A binder for this site has to satisfy two kinds of chemistry at once, because the surface sets acidic side chains close beside hydrophobic ones, across both helices and loops. The target is a CdiI immunity protein domain-containing protein from Alphaproteobacteria, and the binder is a nanobody.

Target sequence: MPVPDEFVTFTAFFHQDFDLLFADGEGLIEDAIGHTPIEQRKIIKDYLDDLLSGKYTEAELRLIWKSTRAEISPFRGNDGSCADFLRLIRSFFA

Starting nanobody: QVQLVESGGGLVQAGGSLRLSCTASGRTSSTILYAWFRQAPGKEREFLATVFVRRGKAYYMDSVKGRFTISRDKGKNTVYLQMDSLKPEDTAVYYCTAWLFGGDLFSYWGQGTQVTVSS

Predicted complex (target, then binder):
Amino acid sequence: MPVPDEFVTFTAFFHQDFDLLFADGEGLIEDAIGHTPIEQRKIIKDYLDDLLSGKYTEAELRLIWKSTRAEISPFRGNDGSCADFLRLIRSFFA
Amino acid sequence: QVQLVESGGGLVQAGGSLRLSCTASGRTSSTILYAWFRQAPGKEREFLATVFVRRGKAYYMDSVKGRFTISRDKGKNTVYLQMDSLKPEDTAVYYCTAWLFGGDLFSYWGQGTQVTVSS
């Protein structure tokens, strides 16, 4: 299934220099959502729910994340979890 | 680099309450937020609640909103999860986590504390 353009645009907020763009880093996820049109937030939320439905392996989630515009990754080698980071992001959606 | 130790788990009757604590130590100054996750046997890990270190703002999963409260004791590096109106479905190992969004390292995890809710 192709990655929705709305999700790809949303992931552009995860810059490698996010602390220069967001004064303390705490606002990164909130600002990404706040800059997303309300009608697109449901599309992103539904896509996150699909990614977290249990039908994707961690390896598949990593490939999807790498295919987006994100410059930072919540994983490296055997460390971290793309799924857990996506769960965290999902928690910020109403 | 950050160590997290959960406590306060145990056996509780349905409808009861339990308060989990998480003490953070080590190099905690880079931590952006703390979050609680849980994992029941045979199920995937589930996000529950988060709290920001500096601003104190909290977010909750819909399934626990209104029943669970995350909080932090400023200056003591302790995070709490107050769990009220507990259900057998809340039975799981509960994990405290610390998240930092710099470099390539993203999070630290405690070893977990068991919560068992009897019917």

Residues are numbered sequentially along each chain, without an antibody numbering scheme. Every structure is computed, and every binding outcome is inferred from those structures rather than measured. Each candidate mutates the template, meaning the best design so far, and is compared with it.

The first candidate changes F to H at position 52 and R to N at position 55, both in CDR2. It is far less likely to bind, by the model, and cannot be placed reliably. In the template, F52 lies against target E26, E30 and F92, while R55 forms salt bridges with E26 and E30. Losing either hydrophobic surface or positive charge could be responsible.

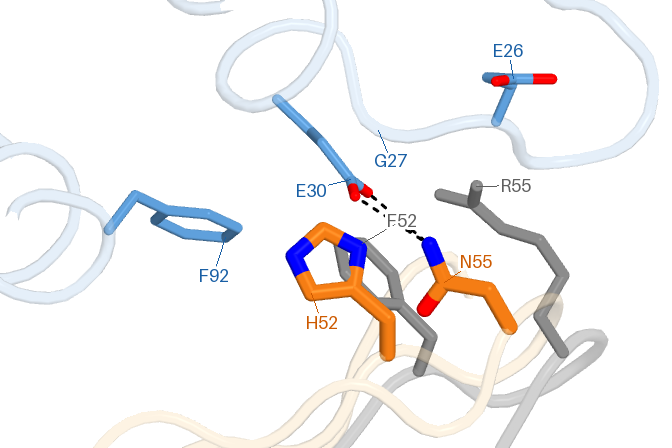
F52H and R55N near target E26, E30 and F92, with old side chains gray, new ones orange and target residues blue. Throughout, dashed lines are the polar contacts of just the one model drawn; a bond that most other predictions lack is treated as absent in the text.

Changing L to I at position 105, in CDR3, is predicted to strengthen binding. The leucine has no lasting contact, whereas isoleucine nestles against target I72, S73, P74 and F85 and makes a backbone-to-backbone hydrogen bond with S73. Branching nearer the backbone may suit this hydrophobic spot. This candidate becomes the template.

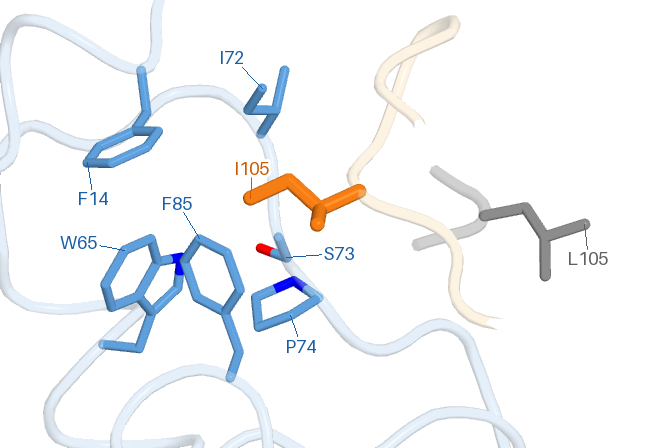
L105I near target I72, S73, P74 and F85, with the old binder overlaid on the new pose.

With F to L at position 52, predicted binding is much stronger. Leucine keeps the contact with target F92 and trades E26 and I29 for E30. Elsewhere, binder R55 gains a salt bridge to target D31, and binder I105 a backbone hydrogen bond to target R76. A smaller hydrophobic residue may let the interface settle better. The mutation is carried forward.

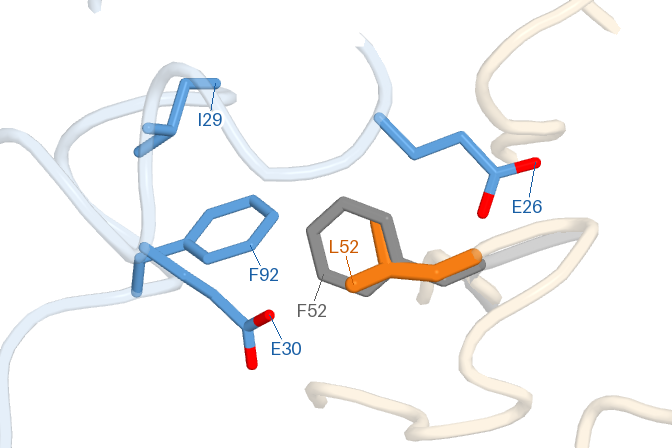
F52L among target E26, I29, E30 and F92.

Reverting I to L at position 105 comes out far behind in the prediction. Leucine still reaches target P74 and F85, but loses I72 and the hydrogen bonds to S73 and R76. Since the residues are isomers, shape is the likely difference.

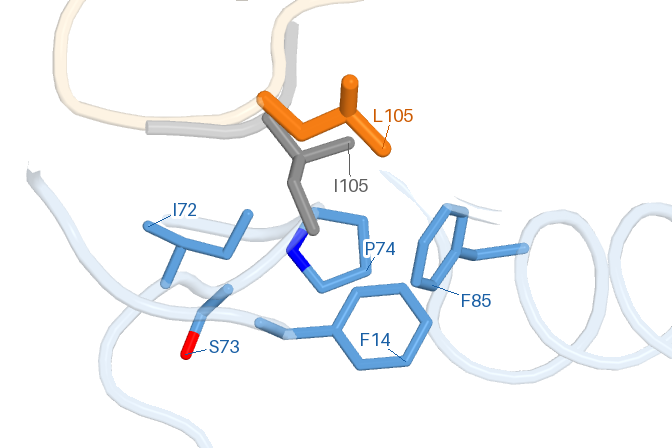
I105L near target I72, S73, P74 and F85.

The next candidate pairs I to V at position 32, in CDR1, with Y to G at position 59, in CDR2, and is predicted to bind worse. Valine keeps target E26 but loses G25. Glycine gives up the tyrosine's hydrogen bond to target E30 and only grazes S91 and F92. The pose also shifts, breaking the salt bridges from framework E44 and R45 to target R87 and D84.

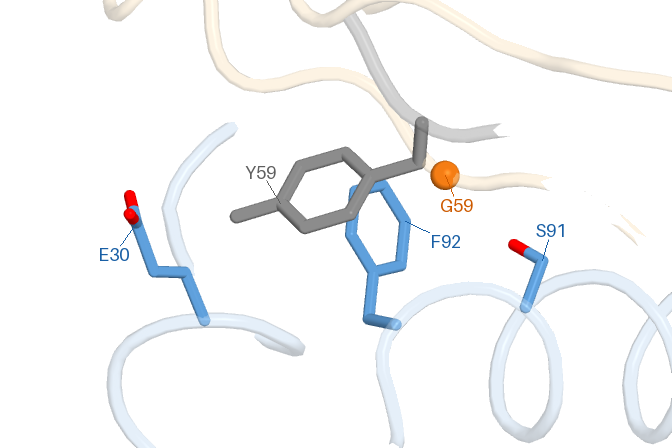
Y59G beside target E30, S91 and F92.

W to I at position 99, in CDR3, is predicted to weaken binding greatly. Tryptophan covers target D84, F85 and L88, and isoleucine holds none of them. Hydrophobicity alone seems insufficient without the broad ring's reach.

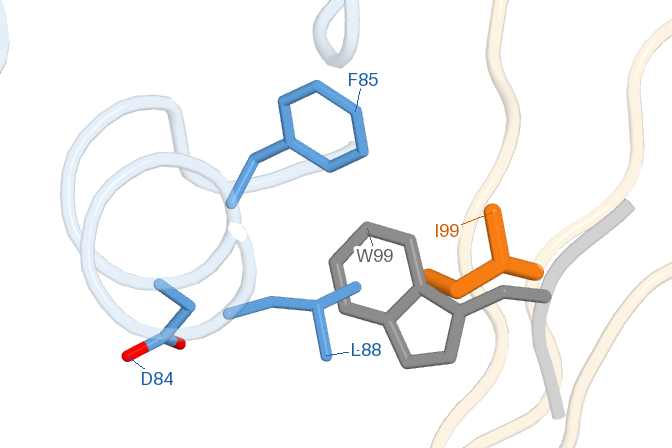
W99I facing target D84, F85 and L88.

After R to S at position 54, in CDR2, the design is much less likely to bind, by the model. Serine keeps the backbone hydrogen bond to target E26 but loses the salt bridge to D24, suggesting that this charge pair matters.

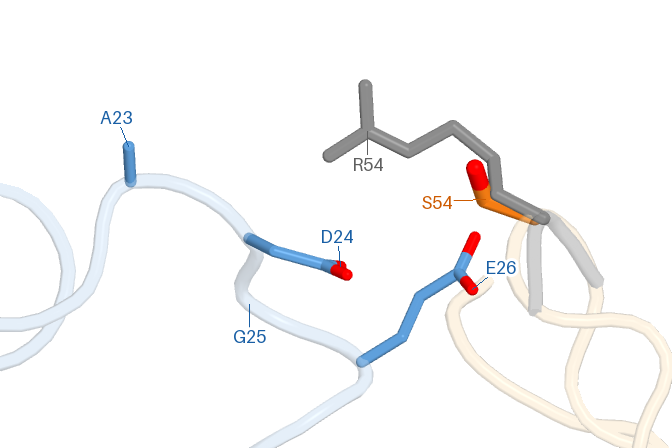
R54S beside target D24, G25 and E26.

Combining I to F at position 32 with R to K at position 54 comes out behind in the prediction. Phenylalanine touches target E26 but no longer G25. Lysine meets target D24 without forming the salt bridge, so positive charge alone may not replace arginine, though either mutation could carry the cost.

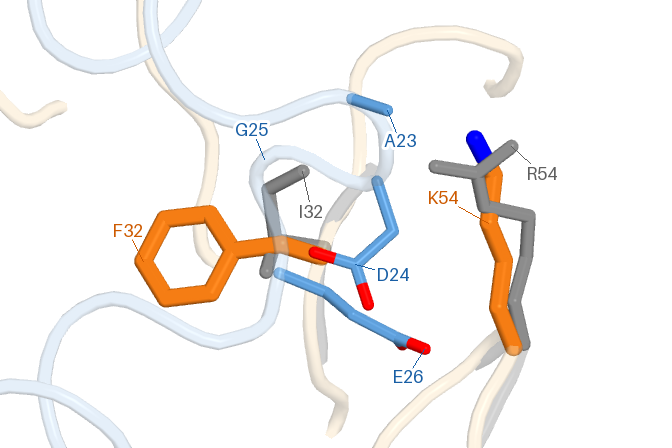
I32F and R54K beside target D24, G25 and E26.

Predicted binding is far weaker with T to D at position 50 and Y to T at position 59, both in CDR2, and the model finds no dependable arrangement. The template's T50 rests on target L88 and F92, an unfavorable setting for a charge, and its Y59 spans target E30, S91 and F92. The two effects cannot be separated.

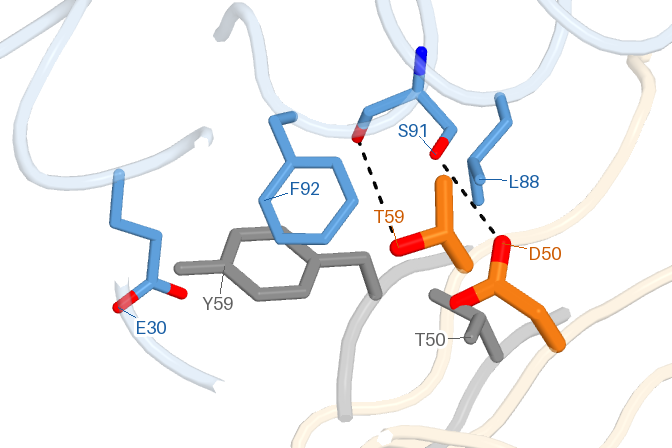
T50D and Y59T near target E30, L88, S91 and F92.

A CDR3 candidate with D to N at position 104 and I to W at position 105 is predicted to bind much worse. Asparagine keeps a hydrogen bond to the backbone of target S73 but loses the salt bridge with R76. Tryptophan reaches target L28, yet the hydrogen bonds from position 105 to target S73 and R76 disappear. Either loss may contribute.

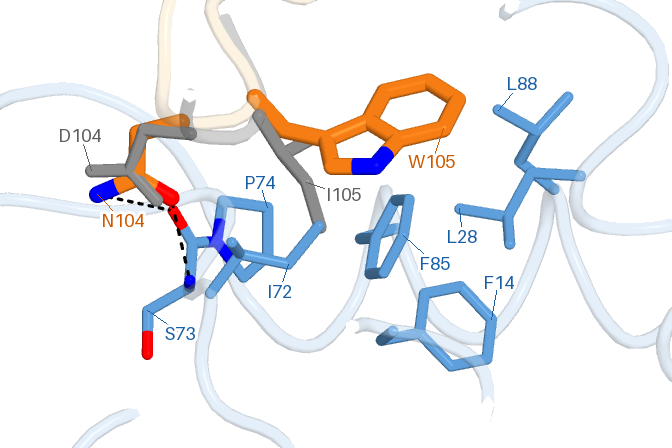
D104N and I105W among target L28, I72, S73, P74 and F85.

L to N at position 52 makes binding far less likely, by the model, and no trustworthy complex emerges. Asparagine is close to leucine in size, so its polarity next to target F92 is a plausible cause.

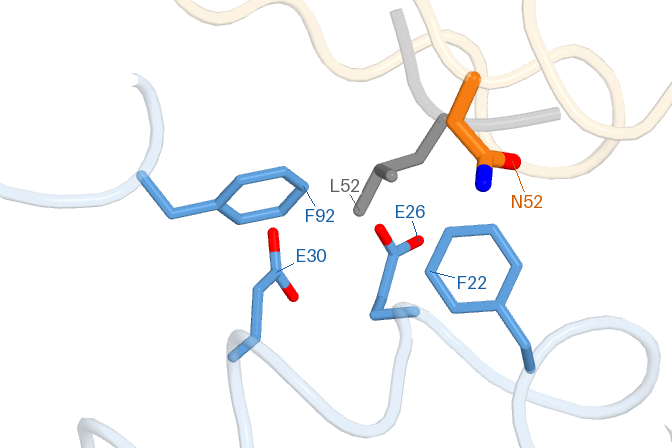
L52N near target E26, E30 and F92.

For L to Q at position 52, predicted binding is weaker. Glutamine hydrogen-bonds to target E30 and the backbone of E26 but leaves F92, and binder R55 loses its salt bridge to target D31. The new bonds apparently do not repay these losses.

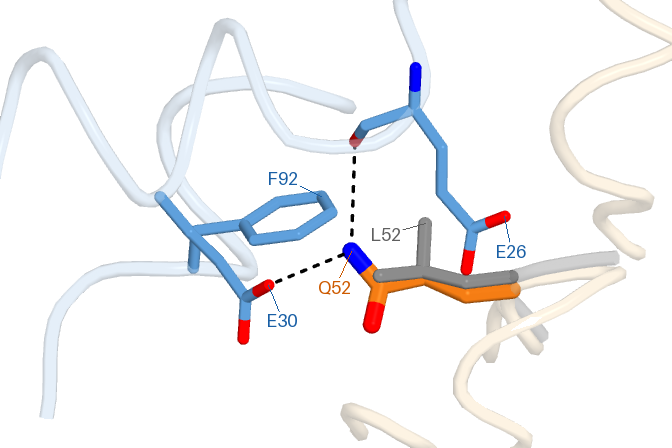
L52Q near target E26, E30 and F92.

I to V at position 32, together with G to R at position 102 in CDR3, comes out ahead in the prediction. Valine retains target E26 and drops G25, while arginine just brushes target D19, where glycine had no stable contact. Added positive charge could suit the acidic surface, but the contacts explain little and neither mutation is tested alone. Both enter the template.

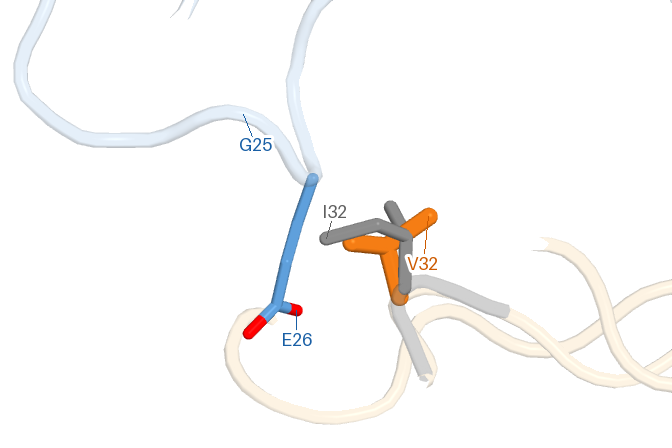
I32V beside target G25 and E26.

I to G at position 105 is predicted to weaken binding. Glycine abandons target I72, S73, P74, R76 and F85, only skimming G77, and binder D104 loses its hydrogen bond to target S73. This fits an anchoring role for isoleucine, although the contacts do not explain why glycine costs less than leucine did in an earlier template.

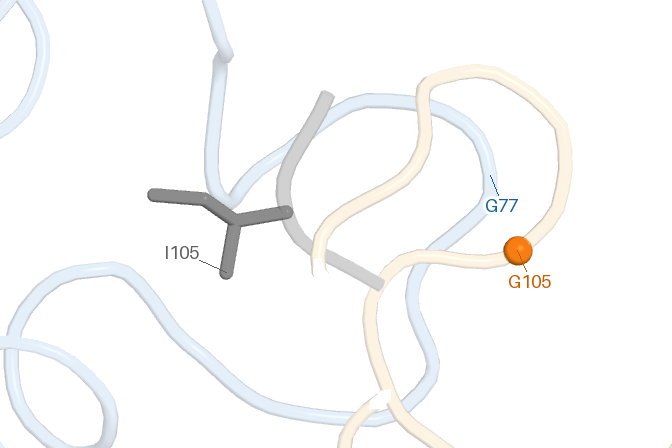
I105G near target G77, with the old binder overlaid on the new pose.

T to N at position 50 leaves predicted binding about the same. Asparagine keeps the contacts with target L88 and F92 and adds a hydrogen bond to S91, with no clear benefit. The template keeps its threonine.

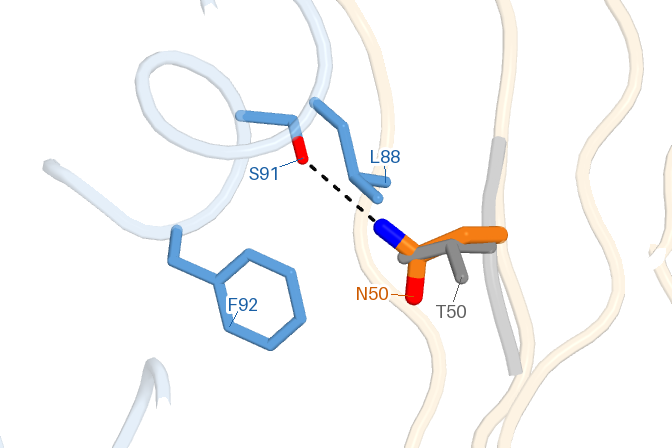
T50N near target L88, S91 and F92.

With R to Q at position 55 and D to I at position 104, the candidate falls far behind in the prediction. Glutamine offers hydrogen bonds to target E26 and E30 in place of salt bridges to D24, E30 and D31. Isoleucine loses the salt bridge to target R76 and the hydrogen bond to S73. Both mutations remove charge pairs, so neither can be singled out.

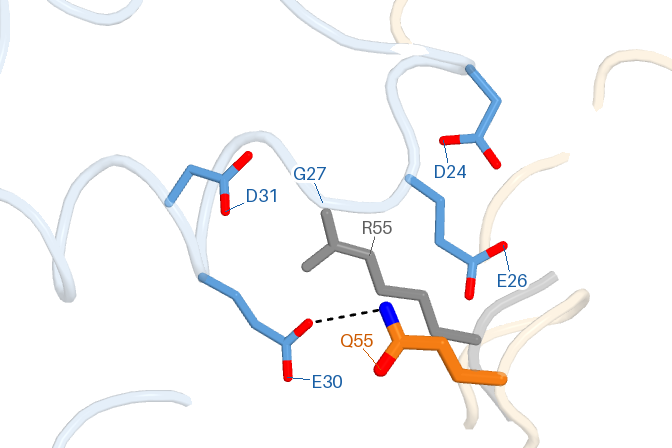
R55Q near target D24, E26, E30 and D31.

F to D at position 106, in CDR3, is predicted to bind worse. The ring lies against target R76, but aspartate makes no persistent contact despite its complementary charge. Binder I105 also loses its hydrogen bond to that arginine, which the ring may help to position.

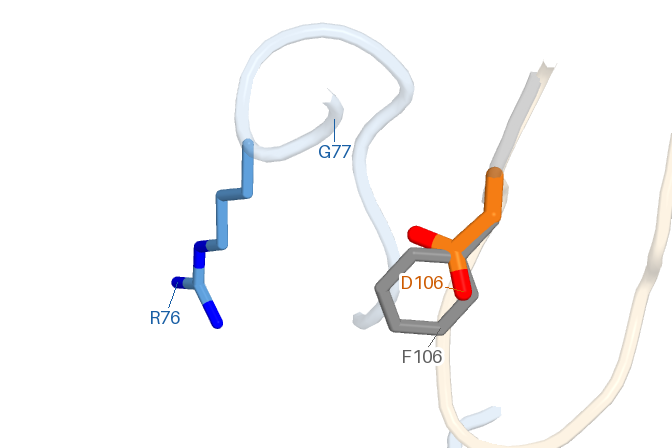
F106D near target R76 and G77.

Y to K at position 59 with F to L at position 106 is less likely to bind, by the model. Lysine keeps target F92 but loses E30 and S91, and leucine fails to hold target R76. Both positions lose an aromatic ring, and their shares of the cost are unknown.

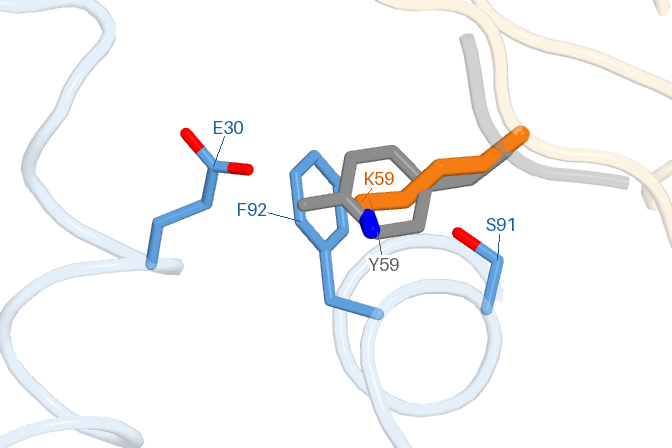
Y59K beside target E30, S91 and F92.

The best design overall carries I to V at position 32, F to L at position 52, G to R at position 102 and L to I at position 105. It is predicted to bind far better than the starting nanobody, with a confidently modelled interface.

Final nanobody: QVQLVESGGGLVQAGGSLRLSCTASGRTSSTVLYAWFRQAPGKEREFLATVLVRRGKAYYMDSVKGRFTISRDKGKNTVYLQMDSLKPEDTAVYYCTAWLFRGDIFSYWGQGTQVTVSS

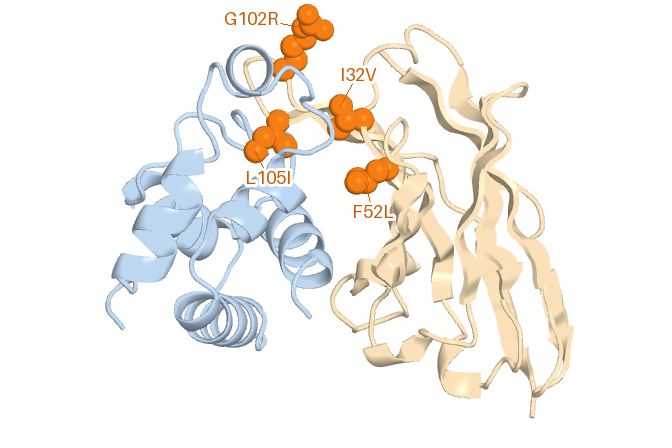
The final complex, with the target pale blue, the binder pale orange and the side chains that differ from the start as orange spheres.

For this target, the predictions favor shape-matched hydrophobic residues on the binder: leucine at 52 against target F92, tryptophan at 99 over F85 and L88, isoleucine at 105 beside I72 and P74, and phenylalanine at 106 against R76. They also favor arginine at 54, facing target D24. Paired mutations give more tentative support to binder R55 at the acidic cluster, D104 opposite target R76 and Y59 across target E30 and F92, and to V32 with R102. Framework E44 and R45 pair with target R87 and D84 but are untested, and binder position 50 accepts threonine or asparagine. The predictions argue against polar residues at 52, a smaller side chain at 99, reshaping 105, an acid at 106 and removing the charges that form salt bridges.